# Tuning a minibinder for a staphylococcal DUF1801 protein

The target was a DUF1801 domain-containing protein from Staphylococcus.

Target sequence: MESTDVIVQKNGTFILGFSKAKPHFAVAPEKHTLDTFAKEIEKTGYQMTKMFMKIKWTDEVNYTLLYDIIDFNIHDKKDSRFFWRQ

Starting binder: MEKELSDKELSRLFFKIAFRIYNRLKERYGKSDGVEIYFFVVPKELSEEFHEGMALAEDGEENDEKAQREVEKFLKKWRKIVMKALKKLKQ

This is the structural model for those sequences.
């Protein structure tokens, strides 16, 4: 029951992680970003927890939302000196 | 369309999604912008803790001290796993 994880990094800072699980894959963009996109995520119908957005394997993948989340983190963390948000 | 997919089908779909994101980021940012994508396998024990942490974060919209402590412990472990994996890949 190993999990495969993917980490997106930019200039030494964490941008996004996602993990394969049985009913879904989980997207971990850090809490701040989930809070920022909460309304947009609600519109998709994806399940959201405090730390994760969950996309079922039967769901249509909203790539526009994923790219928007990634672009936001890249921009918002462009001057970060830390791997994780403080 | 609510059929369960096999492990092979899930892996193929997961990597298809990851490569689509990678290709988009490569096209948009290029290598000179320092965007990197890493693939790694989480050990079984840590994967189970990850799923437990997710469950504690699900619908736990109450300020339950026990749930908050478990999520914080999970985050610390997960962050350590990520940092350890990234250090290995850079050597």
């Amino acid at each position: 029951m190993e999990s495969t994880d993917v980490i997106v990094q930019k200039n030494g800072t964490f941008i996004l992680g996602f993990s394969k699980a049985k009913p879904h894959f989980a997207v971990a963009p850090e809490k701040h970003t989930l809070d920022t996109f909460a309304k947009e995520i609600e519109k998709t119908g994806y399940q959201m927890t405090k730390m994760f957005m969950k996309i079922k394997w039967t769901d249509e993948v909203n790539y526009t939302l994923l790219y928007d989340i990634i672009d936001f983190n890249i921009h918002d963390k462009k001057d970060s000196r830390f791997f994780w948000r403080q | 369309m609510e059929k369960e997919l096999s492990d092979k089908e899930l892996s193929r779909l997961f990597f298809k999604i990851a490569f689509r994101i990678y290709n988009r980021l490569k096209e948009r940012y290029g290598k000179s912008d320092g965007v990197e994508i890493y693939f790694f396998v989480v050990p079984k024990e840590l994967s189970e803790e990850f799923h437990e942490g997710m469950a504690l974060a699900e619908d736990g919209e109450e300020n339950d001290e026990k749930a908050q402590r478990e999520v914080e412990k999970f985050l610390k472990k997960w962050r350590k796993i990520v940092m350890k994996a990234l250090k290995k890949l850079k050597q």

Every structure and outcome here was computed, with nothing measured in a lab.

## 1. R24D, D33G, E36R

In the starting binder, R24 rested against target Y67, D33 grazed target K10 and N11, and E36 paired backbones with target Q9. The prediction for these replacements: probably a worse binder. D24 and the G33 backbone gained hydrogen bonds, but binder R28 lost its packing against target D71. The cause was unclear, and the starting binder remained the parent, the best design so far.

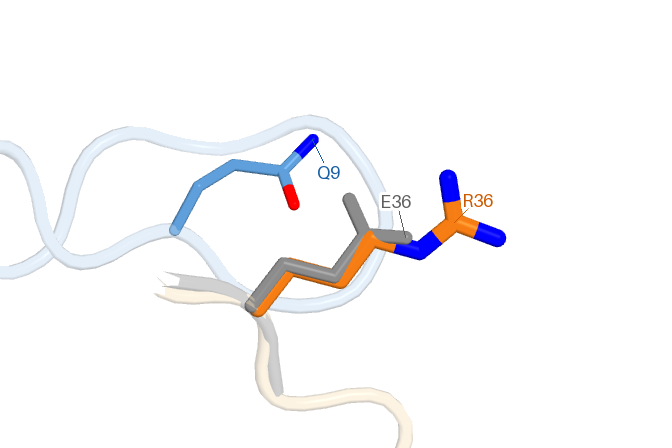
E36R beside target Q9, with the old side chain gray, the new one orange and target residues blue. In every panel, a dashed line is a polar contact in that particular model; a bond that most other predictions lack is treated as absent in the text.

## 2. F15W, I21Y, R79F

Binder F15 touched target T4, I21 met target F18 and Y63, and R79 lay against target W84. Modeling suggested that these replacements greatly loosened binding. No reliable bound arrangement emerged, so the bulky new rings could not be judged individually.

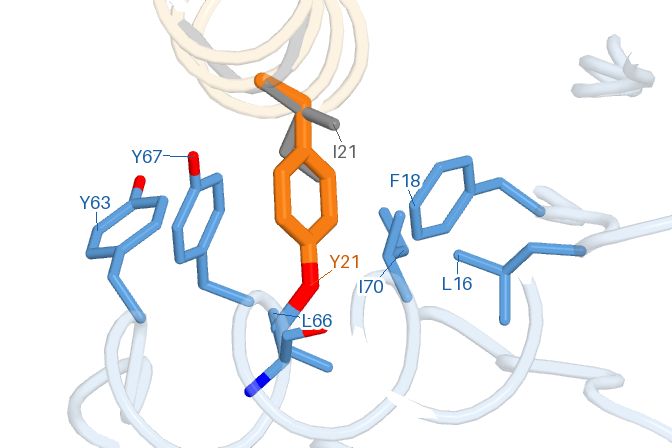
I21Y among target F18, Y63, L66, Y67 and I70.

## 3. H51W, M54Y, A55E

On the binder's second helix, H51 touched target A21, M54 touched target A26 and F52, and A55 had no steady partner. The predicted binding call was a gain, and this design became the parent.

W51 spread across target I7, G17, S19, A28 and F52 and hydrogen-bonded to D5. Y54 nestled among target F14, A28, F52 and W84, bonding to the backbone of E30 and M51, while E55 also reached M51. Both rings offer a broad face plus a polar group, which plausibly suited this mixed surface, though no replacement was tested alone.

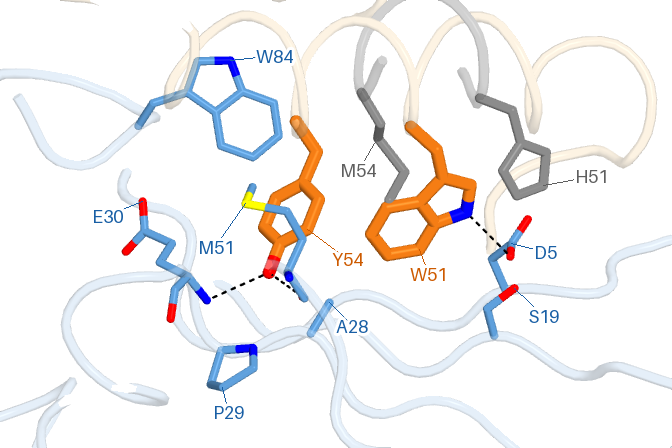
M54Y and H51W near target D5, S19, A28, E30, M51 and W84, with the old binder laid onto the new pose.

## 4. L10F, I21M, P43L

Binder L10 contacted target K22 and W57, I21 sat against target F18, Y63 and Y67, and P43 touched target M1. Incorporating these replacements was predicted to reduce affinity sharply. F10 reached more residues, but M21 kept only F18, and L43 scarcely met M1. Losing contact with both tyrosines may have outweighed the additions.

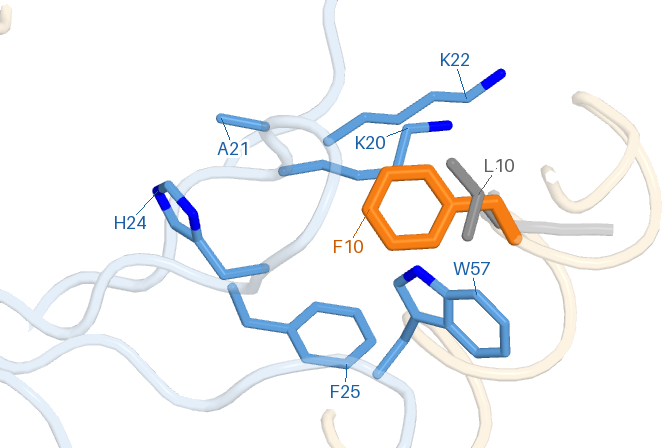
L10F beside target K20, A21, K22, H24, F25 and W57.

## 5. R20K

R20, on the binder's first helix, leaned against target Y63. The prediction for R20K: probably a neutral change, so the parent stayed. Lysine kept the contact, presumably because either long side chain can lie along an aromatic ring.

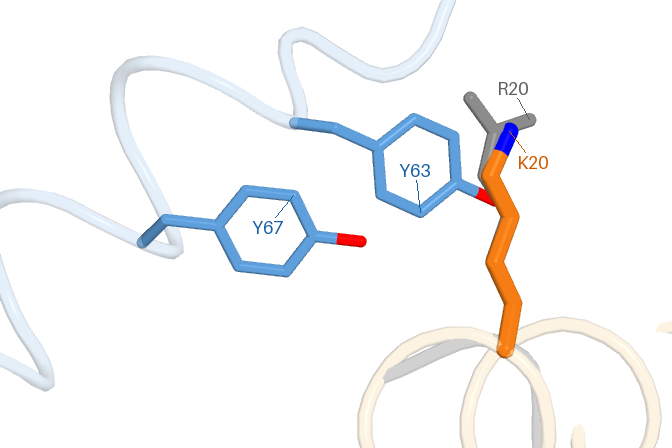
R20K near target Y63 and Y67.

## 6. F14Q, R20M, K44S

Binder F14 was surrounded by target residues, including V6, F18, F25 and W57. R20 touched target Y63, and K44 paired backbones with target E2. The modeled complex suggested looser binding than the parent's.

Q14 made new hydrogen bonds but gave up V6 and W57. M20 kept Y63, while S44 lost the backbone pairing. Putting a polar amide into a largely hydrophobic pocket was one likely cost.

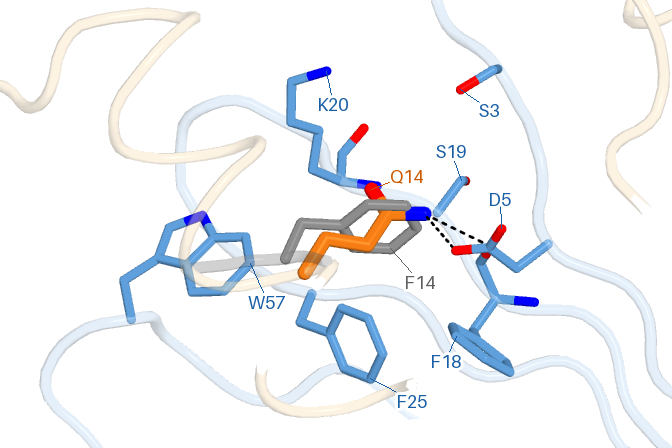
F14Q among target D5, F18, S19, K20, F25 and W57.

## 7. F39Y, Y54W

F39, on the binder's strand, covered target V6 and V8, while Y54 bonded to the target backbone at E30 and M51. The computed binding call was a large loss. Y39 let go of V8, and W54 lost both hydrogen bonds and the F52 contact. Tryptophan has no hydroxyl, which may have mattered, but either replacement could have been responsible.

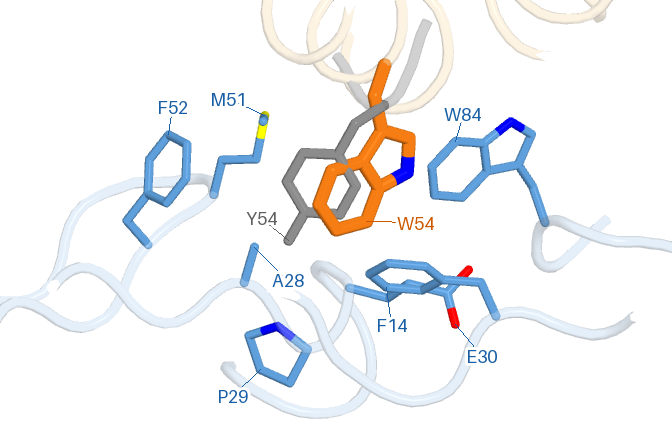
Y54W among target F14, A28, E30, M51, F52 and W84.

## 8. V42A, W51Y

Binder V42 lay against target D5 and I7 and bonded to the backbone of D5. W51 spanned the patch from target D5 to F52. These replacements were expected to cut affinity steeply.

The binder shifted, leaving A42 beside target S3 and Y51 touching only A21, as histidine originally had. A single ring may be too small to fill the tryptophan's site, though the shortened A42 could also have contributed.

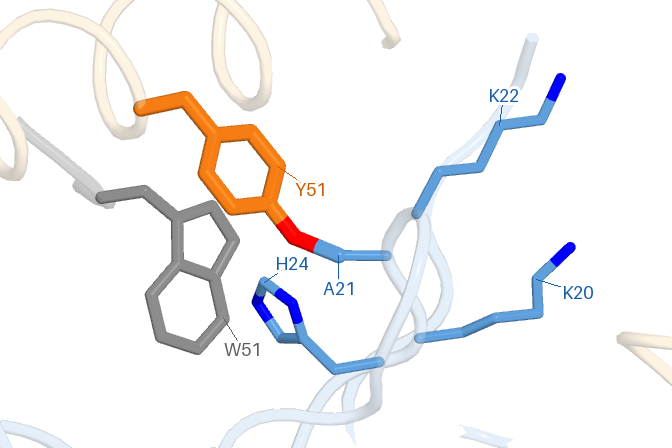
W51Y near target K20, A21, K22 and H24, with the old binder laid onto the new pose.

## 9. F40L

Binder F40 paired backbones with target I7, and its ring touched I7 and Q9. The prediction for F40L: probably a better binder, making it the new parent. Leucine preserved the pairing and the Q9 contact but added nothing. A smaller side chain may have fitted more easily, although the contacts did not explain the gain.

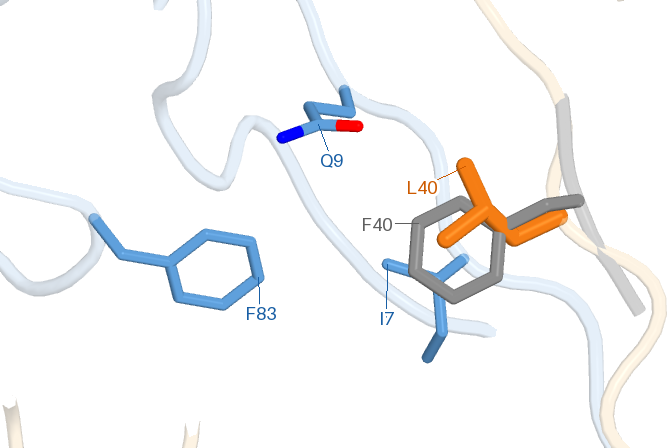
F40L beside target I7, Q9 and F83.

## 10. R28K, D64Q, V71G

Binder R28 formed a salt bridge with target D71, D64 brushed target Q86, and V71 sat against target F83 and W84. The model suggested that this trio loosened binding. K28 kept the salt bridge with less packing, and Q64 bonded to the backbone of target R85. G71 nearly lost both aromatic partners, a plausible cost, since glycine offers no side chain and tends to destabilize helices.

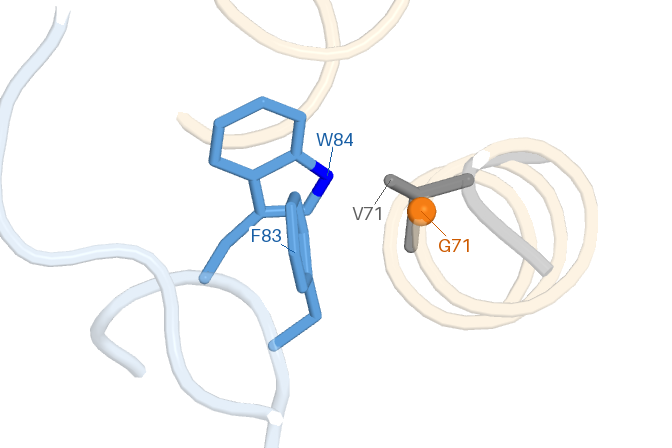
V71G next to target F83 and W84.

## 11. L25V, Y29I, L40Y

Binder L25 touched target I70, Y29 hydrogen-bonded to target D71 and touched K10 and I74, and L40 lay beside target Q9. The predicted call was a heavy loss of binding.

V25 kept I70, and Y40 added a hydrogen bond to Q9, but I29 could not bond to D71. That missing bond, or the return of a ring at position 40, may have been to blame.

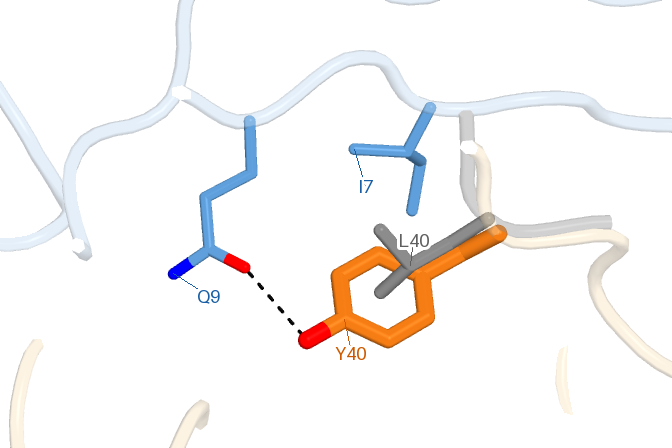
L40Y beside target I7 and Q9.

## 12. Q68D

Q68, on the binder's third helix, touched target F82 and W84 and bonded to the backbone of F83 and W84. Incorporating Q68D was predicted to lower affinity. D68 held on to F82 and F83 but lost W84. Aspartate is shorter and lacks glutamine's hydrogen-bond donor, which probably kept it from bridging both backbone sites.

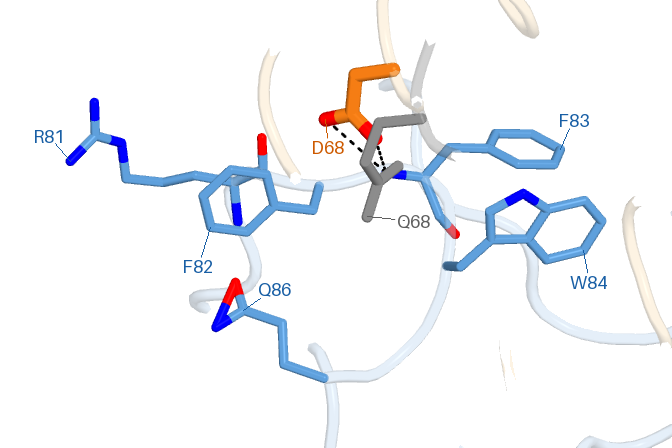
Q68D near target F82, F83 and W84.

## 13. Y54W

Binder Y54 sat among target F14, A28, F52 and W84, bonded to the backbone of E30 and M51. The prediction for Y54W alone: probably a far worse binder. The pose shifted, both bonds disappeared, and W54 touched only target M51, F52 and W84. Echoing design 7, this suggested that the site favored tyrosine's size and hydroxyl over a larger ring.

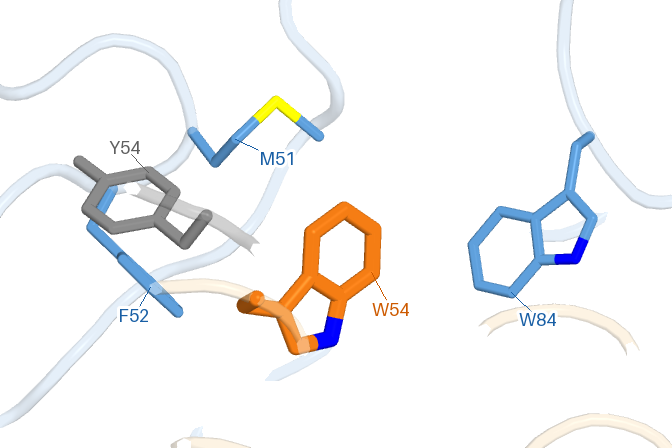
Y54W near target M51, F52 and W84, with the old binder laid onto the new pose.

## 14. E58Q, V71G

Binder E58 touched target K31 and M51, close to the like-charged E30, while V71 contacted target F83 and W84. The modeled complex pointed to weaker binding. Q58 removed the charge clash and bonded to the K31 backbone, but G71 again left the aromatics almost uncovered. Its presence in two losing designs made V71G the likelier cause, though it was never isolated.

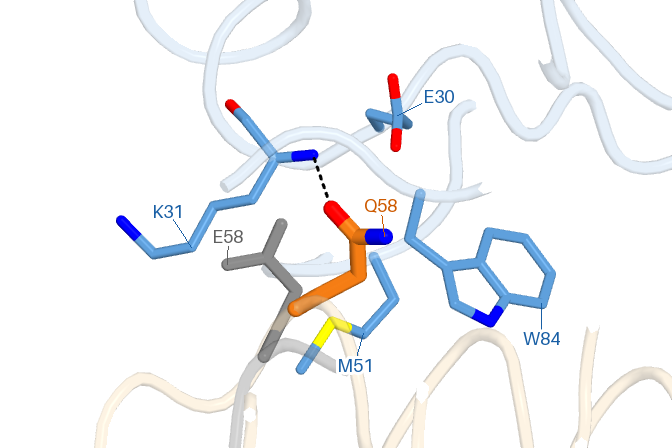
E58Q among target E30, K31, M51 and W84.

## 15. Y38T, D64Q

Binder Y38 paired backbones with target Q9, and D64 made only glancing contact with target Q86. The computed binding call was a gain, and both replacements were carried forward.

T38 kept the pairing, and the binder backbone at G34 and E36 gained hydrogen bonds to target N11. Q64 reached Q86 and bonded to the R85 backbone. Threonine's preference for strands and glutamine's extra length may each have helped.

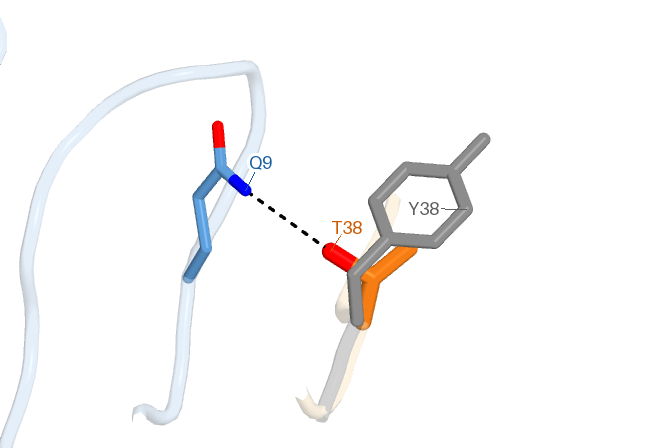
Y38T beside target Q9.

## 16. I21V

Binder I21 was tucked against target F18, Y63 and Y67. Incorporating I21V was expected to leave affinity about the same, so the parent stayed. Valine retained all three contacts, suggesting that either compact, branched side chain fitted.

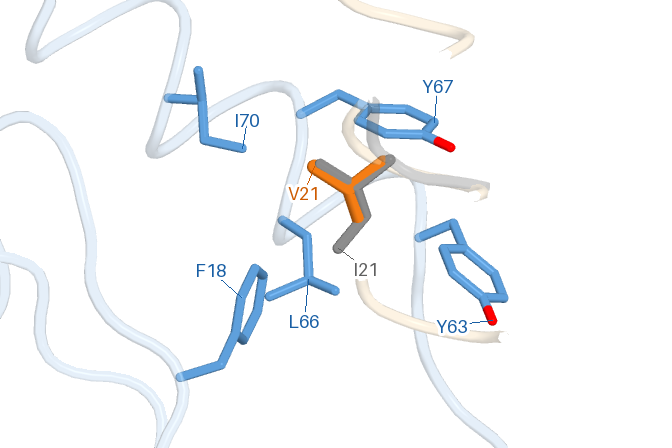
I21V among target F18, Y63, L66, Y67 and I70.

## What the target wants

Design 15 was the best overall, carrying Y38T, F40L, H51W, M54Y, A55E and D64Q. Its interface was modeled with confidence, and it was predicted to bind far better than the starting binder.

Final binder: MEKELSDKELSRLFFKIAFRIYNRLKERYGKSDGVEITFLVVPKELSEEFWEGYELAEDGEENQEKAQREVEKFLKKWRKIVMKALKKLKQ

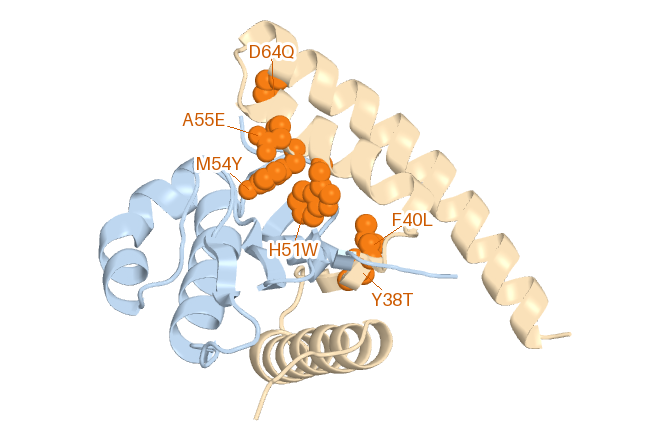
The final complex, with the target pale blue, the binder pale orange and side chains that differ from the start as orange spheres.

On the binder's first helix, the predictions favored an aromatic F14 in the pocket lined by target V6, F18, F25 and W57, isoleucine or valine at 21, and R28 and Y29 facing target D71. Position 20 accepted arginine or lysine. Along the strand, they favored backbone pairing with target D5, I7, Q9 and N11, with T38 and L40 in place of rings and hydrophobic F39 and V42.

On the second helix, they favored W51 reaching from target D5 to F52, and Y54 bonding to the target backbone at E30 and M51. On the third, they favored glutamines at 64 and 68 to reach the backbone of the target's tail, with V71 covering its F83 and W84.

The clearest replacements to avoid were Y54W and Q68D, each predicted to weaken binding on its own. A polar residue at 14, tyrosine or methionine at 21, tyrosine at 51 and glycine at 71 were also suspect, though tested only in combination.